Mutations in an antibody Fv directed at a Helicobacter FeoA-like domain

The target, a ferrous iron transporter FeoA-like domain-containing protein from an unclassified Helicobacter, had this sequence: MTLINAVHGKYYKIDKIDTKNQELINRFMSLGVYEGTVVTPAFETSLKQTYSVYIDGMQVALRRSEAKIIYIEEVVGEAVDNA

The starting design paired these heavy and light variable domains: VH: QVQLQESGAELVRPGASVKLSCKASGYSFTRGSMNWVKQRPGQGLEWIGNIQLPNGNINYNQKFKDKATLTVDKSSNTAYIQLSSPTSEDSAVYYCTRTINLRFYWGQGTTLTVSA VL: DIQLTQSPALMSASPGEKVTMTCSASSSVPLGYWYQQKPRSSPKPWIYLVSFLESGVPARFSGSGSGTSYSLTISSMEAEDAATYYCQQADSPPFTFGGGTKLELK

Structure prediction before any mutation:
């Protein structure tokens, strides 16, 4: 599943970011968007073009095109602790 | 794991600028945010501000915007807080904290005393 | 700024009693954290993301909440649980703390 399918109130680890576009990769790095990073949706509902997440002390707004290439896996309990 | 080592206790006169440090380890210094928290004796906790490490952006609590200056030195993995024109109201323990994977990690705290 | 109001400010409990304290936020559902602090010691992270216990925190502790209301519960009071507890939100800067609940052993 990708970040566009993330459910508010749940926590996810970024599994992979599916792009070879270096400019986009650099943008994600400056936003703290890395493989292995834990994220959670900031709002219960998202506007169709904007997905806001909390990541490492930041609230980050992503476009739908960006969110749909970020693959996620749900984490529960102490799995969040393993960073 | 994430470790934060703060500088030692400081005793300063009113008006003499002071800079406290916090050395981070355990994660690349390009991840997360470095925060500072103030606690006066017998009082609660106040968030001063942070620096987002991936981009260098700084957030200040408005209360501290004219008192505190936050910086980082990426070559030494160290965060700093500088307090301008200290008064007795600035006497407190200052904690550095780091946000990684939606969790907060705390340093041991640095006691600042501004003597009358 | 999001204000966090903790209640009660002061409470006491005998060994074995159930303890519940609350943290009320002035707006939206924040990312919530709890800290335990004993005299002359730094705050210790205790509960993160509302309900997850930090490493080493006894299983008698639990966190819960939704909306603007959050709580920390001790199922059976132990003497070592006497401390001041602070909540914190990390929904939006400034990442404010509650005023604290001091828990004393009766």
């Amino acid at each position: 599943m990708t970040l566009i399918n993330a459910v508010h109130g749940k926590y996810y680890k970024i599994d992979k970011i599916d792009t070879k576009n270096q400019e986009l990769i650099n943008r994600f790095m400056s936003l703290g968007v890395y493989e292995g990073t834990v994220v959670t949706p900031a709002f219960e509902t998202s506007l169709k073009q904007t997905y806001s997440v909390y990541i490492d002390g930041m609230q980050v707004a992503l476009r739908r095109s960006e969110a749909k290439i970020i693959y996620i896996e749900e984490v529960v309990g102490e799995a969040v602790d393993n960073a | 794991q994430v470790q934060l080592q703060e500088s030692g206790a400081e005793l300063v006169r009113p008006g003499a600028s002071v800079k406290l440090s916090c050395k981070a380890s355990g994660y690349s210094f390009t991840r997360g945010s470095m925060n500072w928290v103030k606690q006066r004796p017998g009082q609660g906790l106040e968030w001063i501000g942070n620096i987002q490490l991936p981009n260098g952006n700084i957030n200040y609590n408005q209360k501290f915007k004219d008192k505190a200056t936050l910086t980082v030195d990426k070559s030494s993995n160290t965060a700093y807080i500088q307090l301008s024109s200290p008064t007795s109201e600035d006497s407190a323990v200052y904690y550095c904290t780091r946000t990684i994977n939606l969790r907060f990690y705390w340093g041991q705290g640095t006691t600042l005393t501004v003597s009358a | 700024d999001i204000q966090l109001t903790q209640s009660p400010a002061l409470m006491s409990a005998s060994p074995g009693e159930k303890v519940t304290m609350t943290c009320s936020a002035s707006s939206s559902v924040p990312l919530g954290y709890w800290y335990q602090q004993k005299p002359r010691s730094s705050p210790k992270p205790w509960i993160y993301l509302v309900s997850f216990l930090e490493s080493g925190v006894p299983a008698r502790f639990s966190g819960s909440g939704s909306g603007t209301s959050y709580s920390l519960t001790i199922s059976s009071m132990e003497a070592e649980d006497a401390a001041t507890y602070y909540c914190q939100q990390a929904d939006s800067p400034p990442f404010t703390f509650g005023g604290g609940t001091k828990l004393e052993l009766k």

Residues are numbered sequentially along each chain, not by an antibody convention. All structures and binding outcomes were computed, and none was measured.

The site centred on the target's Asp56–Gly57 loop and the strand residues flanking it, Tyr54, Ile55 and Met58. The heavy chain met this loop, a helix at Ser30 and a strand from Val38 to Thr40. The light chain reached the target's Tyr11, Tyr54 and Gly57, and both chains touched its C-terminal tail.

The first candidate carried heavy P54N, replacing a CDR-H2 proline that lay against the target's Ser30, Gly32 and Met58. Predicted affinity fell sharply from that of the starting design. The mutant could not be placed reliably, so its contacts are unknown. Proline restricts the backbone and offers a compact nonpolar ring, and a more flexible, polar asparagine may have given up both advantages.

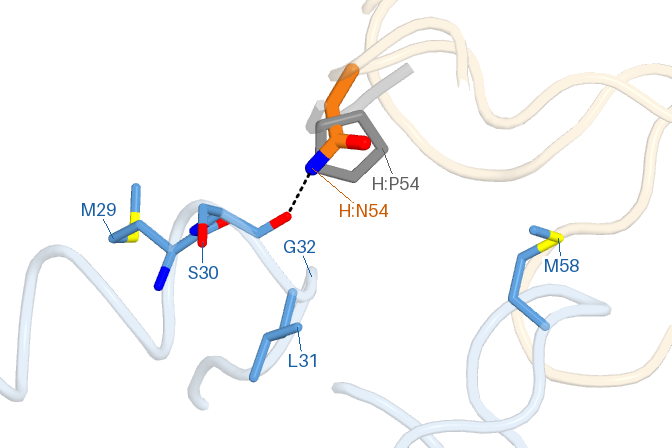
Heavy P54N is shown near the target's Ser30, Gly32 and Met58, with the old side chain gray, the new one orange and target residues blue. These views use one predicted model apiece and draw its polar contacts as dashes; the text counts only contacts that most of the models share.

The next candidate was heavy Y105F + light L49Y. Heavy Tyr105 in CDR-H3 had grazed the target's Asp81, and light Leu49 in CDR-L2 had rested on its Tyr11. Judged against the starting design, the pair conferred diminished predicted binding. Phe105 held no lasting contact, Tyr49 lay on the target's Val38 and Val75, and heavy Leu102 picked up Tyr11. Heavy Ser33 lost its hydrogen bond to the target's Asp56 backbone. The larger ring at light 49 may have shifted the fit, although neither mutation was tested alone.

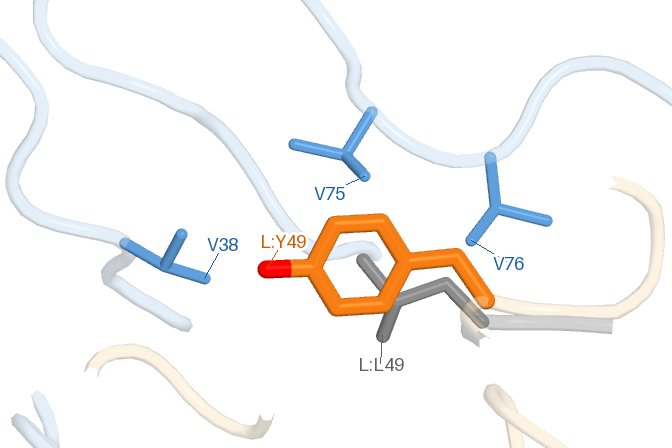
Light L49Y is shown by the target's Val38, Val75 and Val76, with the old binder laid onto the new pose.

Light L31V shortened a CDR-L1 leucine that leaned on the target's Tyr54. In the model, the change seemed to hurt. Valine still reached Tyr54, so the contacts alone did not explain the loss. Its shorter, beta-branched side chain may have covered the aromatic ring less well.

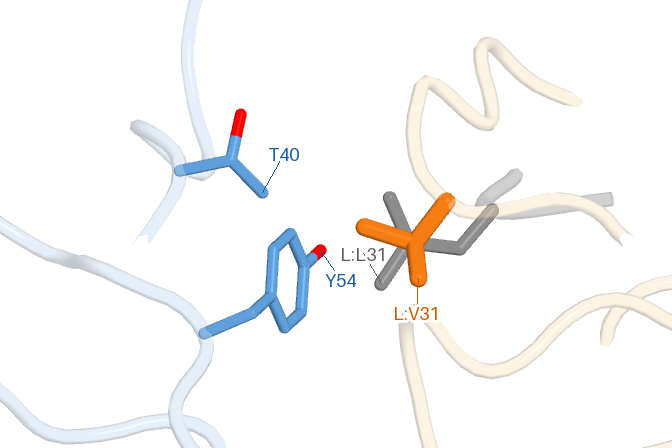
Light L31V is shown beside the target's Thr40 and Tyr54.

Light L49N put an amide in place of the leucine on the target's Tyr11. This binder was predicted to hold the target less well than the starting design. No dependable pose emerged. Asparagine is close to leucine in size but costs more to remove from water, which suggests that this position benefited from an aliphatic side chain.

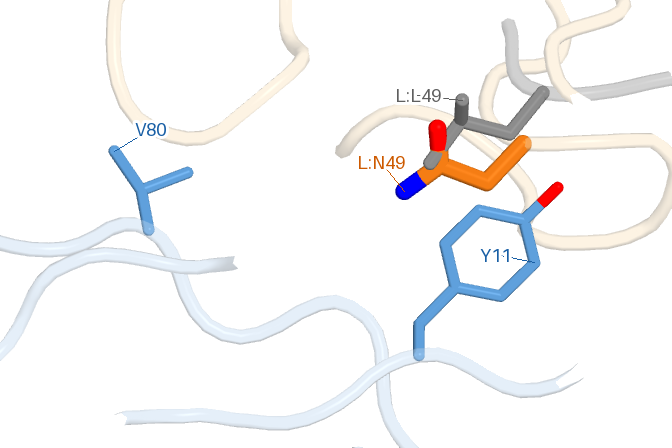
Light L49N is shown with the target's Tyr11 and Val80.

Light S55D added a negative charge in CDR-L2, where serine had no persistent contact with the target. The mutation was neutral for predicted binding and was not kept. Aspartate found no partner either, and probably remained in solvent.

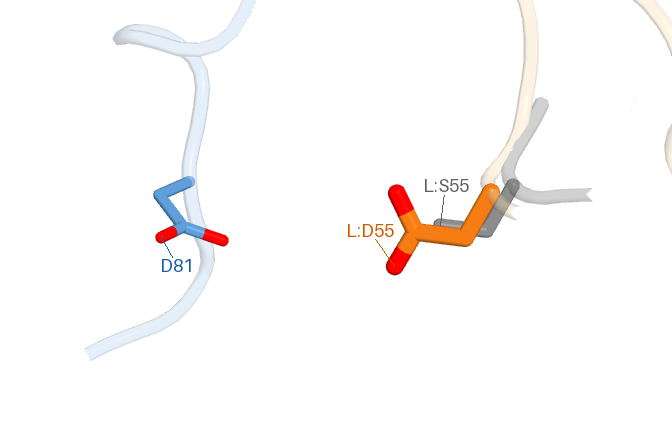
Light S55D is shown with the target's Asp81.

Light P30V replaced a CDR-L1 proline that had likewise made no lasting contact. Predicted affinity rose sharply, and this became the best design so far. Val30 nestled against the target's His8 and Tyr54, and its backbone formed a hydrogen bond with Tyr11. Proline lacks a backbone NH and constrains its loop, so valine plausibly freed the main chain to bond while supplying a nonpolar surface. Elsewhere, heavy Gln52 gained a hydrogen bond to the target's Gly57 backbone, heavy Asn55 lost one to Ser30, and light Phe52 traded Tyr11 for Val75.

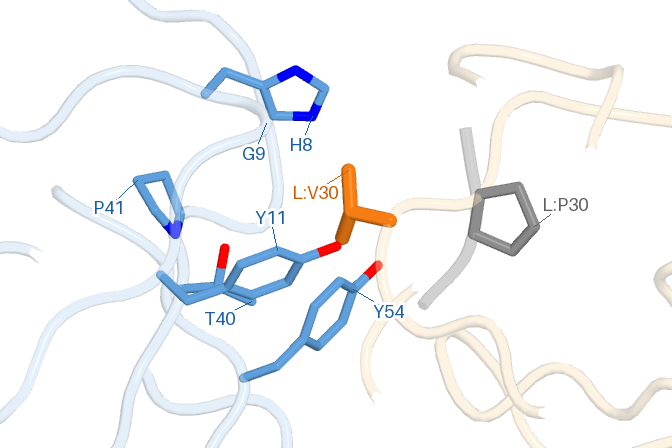
Light P30V is shown among the target's His8, Tyr11 and Tyr54, with the old binder laid onto the new pose.

On that background, heavy S33M removed the CDR-H1 hydroxyl that bonded to the backbone of the target's Asp56. Relative to the best design so far, it weakened computed binding. Methionine spread over the target's Gly57 and Met58, and heavy Arg31 gained polar links to Tyr34 and Asp56. However, heavy Gln52 lost its bond to Gly57, and heavy Thr99 and Leu102 lost contacts with Asp56. The longer side chain probably crowded a loop better served by a small hydrogen-bonding partner.

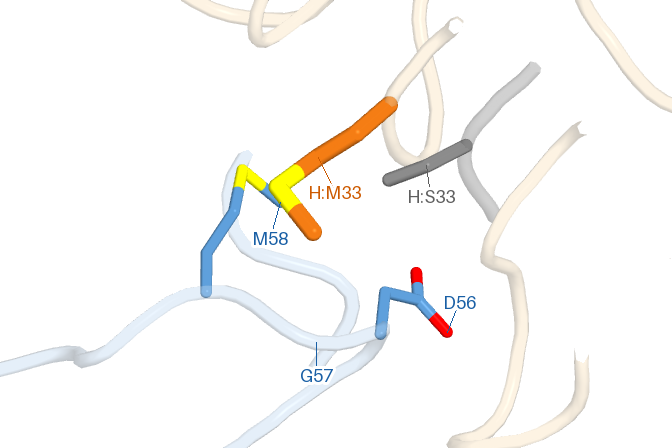
Heavy S33M is shown against the target's Asp56, Gly57 and Met58.

Heavy N55E + light F52M altered both second CDRs. Heavy Asn55 had been brushing the target's Ser30 and Met58, while light Phe52 lay on Val75 and Gly77. The combination appeared to hurt modelled binding badly. Glu55 only skimmed Ser30, Met52 made glancing contacts with Tyr11 and the tail, and heavy Pro54 slipped off the target's Gly32. Either the new charge beside the helix or the loss of the ring could have contributed, and this candidate could not separate them.

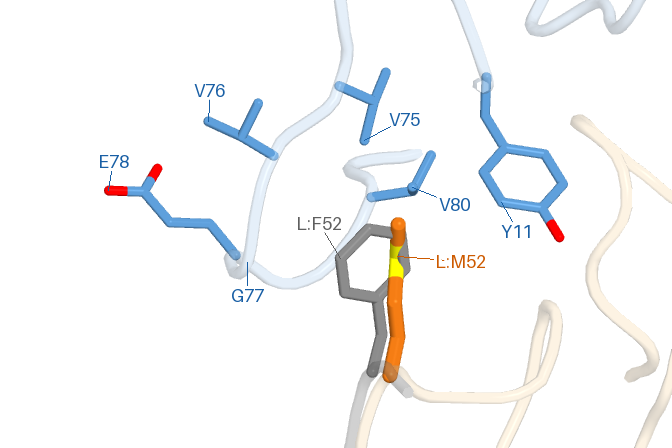
Light F52M is shown near the target's Tyr11, Val75, Gly77, Glu78 and Val80.

Heavy T99L enlarged a CDR-H3 residue that sat against the target's Asp56. The resulting binder was expected to stick better than the best design so far, and it took that place. Leucine kept the same partner, and light Phe52 regained the target's Tyr11. Leucine may have filled the space beside the loop more fully, but the contacts offered little explanation.

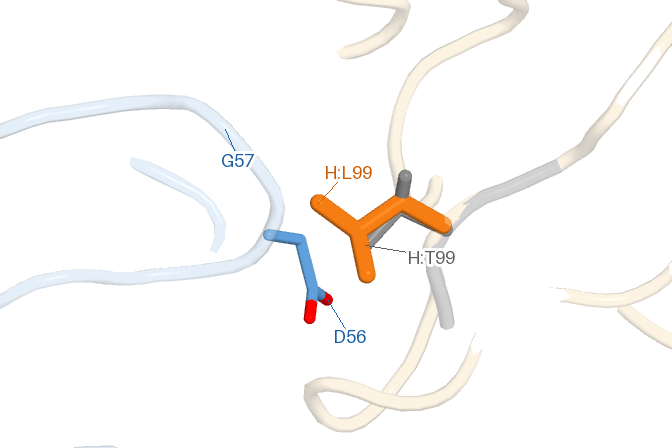
Heavy T99L is shown beside the target's Asp56 and Gly57.

Heavy Q52F + light G32L followed. Heavy Gln52 in CDR-H2 had been lying on the target's Met58, whereas light Gly32 in CDR-L1 had no regular partner. The pair helped predicted binding and was carried forward. Heavy Phe52 spanned the target's Leu31, Asp56 and Met58, while light Leu32 stayed clear of the target. Heavy Asn55 and Asn101 gained hydrogen bonds to the backbones of the target's Ser30 and Val38, respectively. An aromatic ring suits a leucine and methionine patch, but an indirect contribution from light Leu32 could not be excluded.

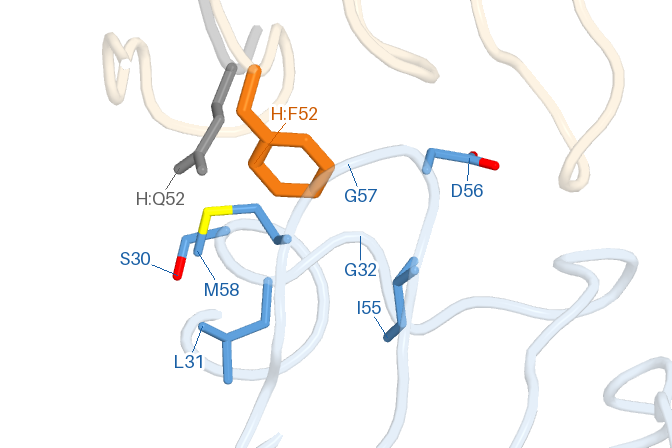
Heavy Q52F is shown among the target's Leu31, Asp56 and Met58.

Heavy L99T then restored threonine where leucine had been touching the target's Asp56. Predicted affinity stayed about level, and leucine was retained. Threonine still met Asp56, although heavy Phe52 no longer did. Leucine's earlier advantage therefore seemed to depend on its surroundings, and may have faded once heavy Phe52 and light Leu32 were present.

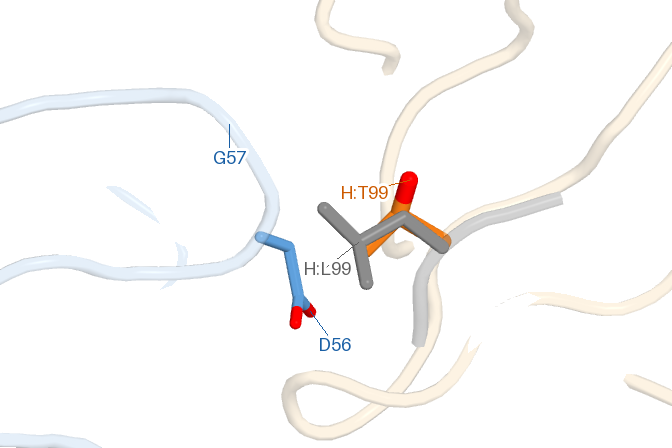
Heavy L99T is shown next to the target's Asp56 and Gly57.

Heavy G32W + heavy F52S changed a CDR-H1 glycine that just reached the target's Asp56, together with the phenylalanine on its Leu31, Asp56 and Met58. Compared with the best design so far, the pair reduced predicted binding. Neither new side chain engaged the target consistently. Heavy Arg31 exchanged contact with Tyr34 for a salt bridge to Asp56, heavy Ser33 lost its hydrogen bond, and heavy Pro54 left the target's Gly32. Serine probably uncovered the nonpolar patch, and tryptophan may also have distorted CDR-H1.

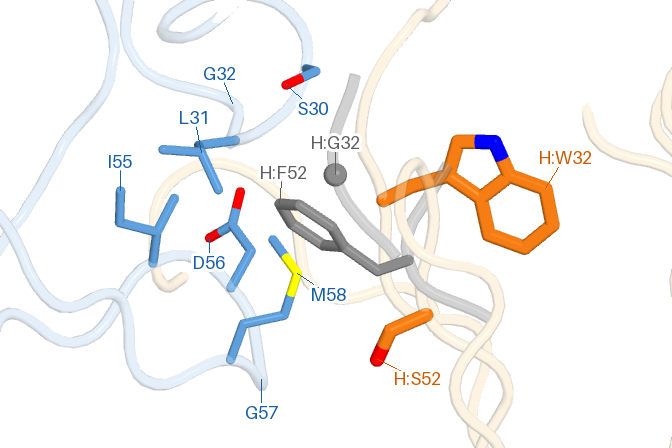
Heavy G32W + heavy F52S is shown near the target's Leu31, Gly32, Asp56 and Met58.

Heavy L99R placed a positive charge where leucine abutted the target's Asp56. The change seemed to do considerable harm in the prediction. Arginine touched Asp56 without forming a salt bridge. Despite new contacts with the target's Ile55 and Tyr54, heavy Ser33 lost its bond to Asp56, heavy Pro54 left Ser30 and heavy Leu102 left Thr40. A space that accepted threonine or leucine was probably too confined for a long, charged side chain.

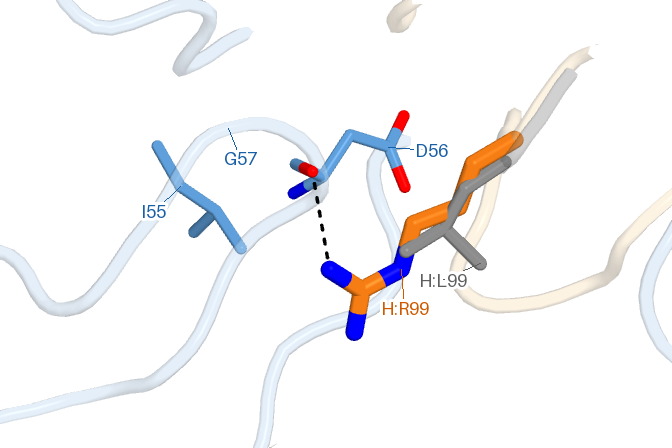
Heavy L99R is shown by the target's Ile55, Asp56 and Gly57.

Heavy Y27S removed a CDR-H1 tyrosine that rested on the target's Asn82 and hydrogen-bonded to its backbone. This binder was predicted to stick about as well as the best design so far, which was kept. Serine made no sustained contact. The end of the target's tail may be mobile enough that holding it added little.

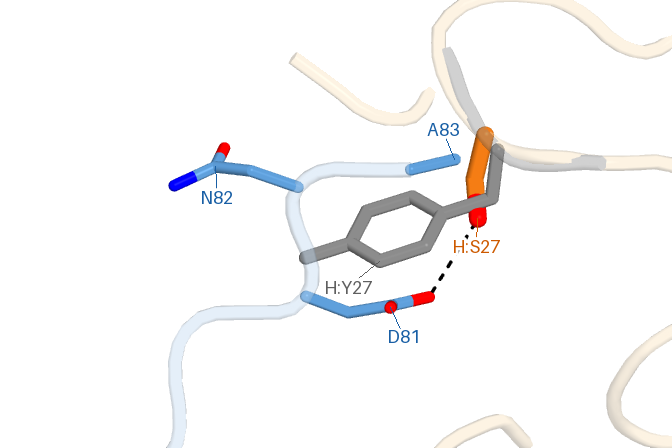
Heavy Y27S is shown with the target's Asp81, Asn82 and Ala83.

Light F52I replaced the ring lying on the target's Tyr11 and Gly77. It was roughly neutral for computed binding and was not adopted. Isoleucine only brushed the target's Val75 and Glu78, so the aromatic contacts appeared dispensable. This hinted that heavy N55E had mattered in the earlier pair, though methionine and isoleucine need not behave alike.

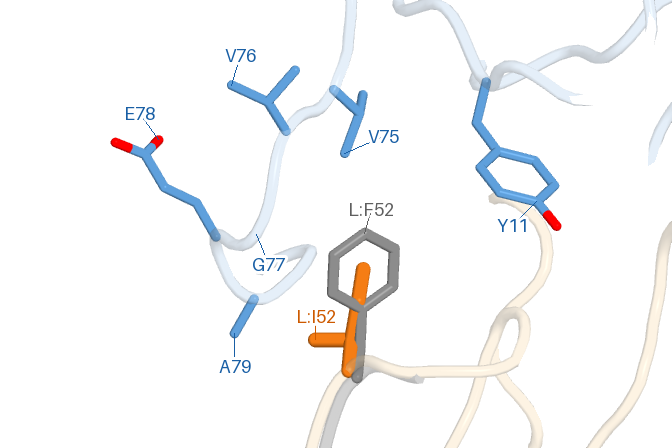
Light F52I is shown near the target's Tyr11, Val75, Gly77 and Glu78.

The best design overall combined heavy Q52F + heavy T99L + light P30V + light G32L. It was predicted to bind far better than the start, with a confidently modelled interface.

Its sequences were: VH: QVQLQESGAELVRPGASVKLSCKASGYSFTRGSMNWVKQRPGQGLEWIGNIFLPNGNINYNQKFKDKATLTVDKSSNTAYIQLSSPTSEDSAVYYCTRLINLRFYWGQGTTLTVSA VL: DIQLTQSPALMSASPGEKVTMTCSASSSVVLLYWYQQKPRSSPKPWIYLVSFLESGVPARFSGSGSGTSYSLTISSMEAEDAATYYCQQADSPPFTFGGGTKLELK

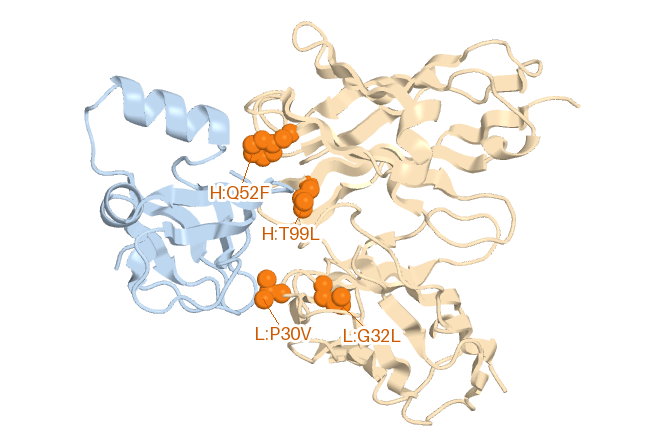
The final complex is shown with the target pale blue, the binder pale orange and side chains that differ from the start as orange spheres.

The predictions favored a binder that combined backbone hydrogen bonds with close nonpolar contact. At the target's Asp56 loop, they preferred a small hydroxyl at heavy 33 and a moderate, uncharged residue, leucine or threonine, at heavy 99. Heavy Asn101 and Leu102, never varied, linked that loop to the Val38–Thr40 strand. Towards the target's helix and Met58, they favored proline at heavy 54 and, on evidence from paired mutations only, phenylalanine at heavy 52 and asparagine at heavy 55. Around the target's His8, Tyr11 and Tyr54, they favored aliphatic side chains: valine in place of proline at light 30, and leucine at light 31 and 49.

Heavy 27, light 52 and light 55 each tolerated a substitution, suggesting that the target's tail contributed less. The predictions argued against long side chains crowding Asp56, even a complementary charge, against asparagine at heavy 54 or light 49, and against shortening light Leu31. Every candidate that lost the hydrogen bond between heavy Ser33 and the target's Asp56 backbone was predicted to bind less well.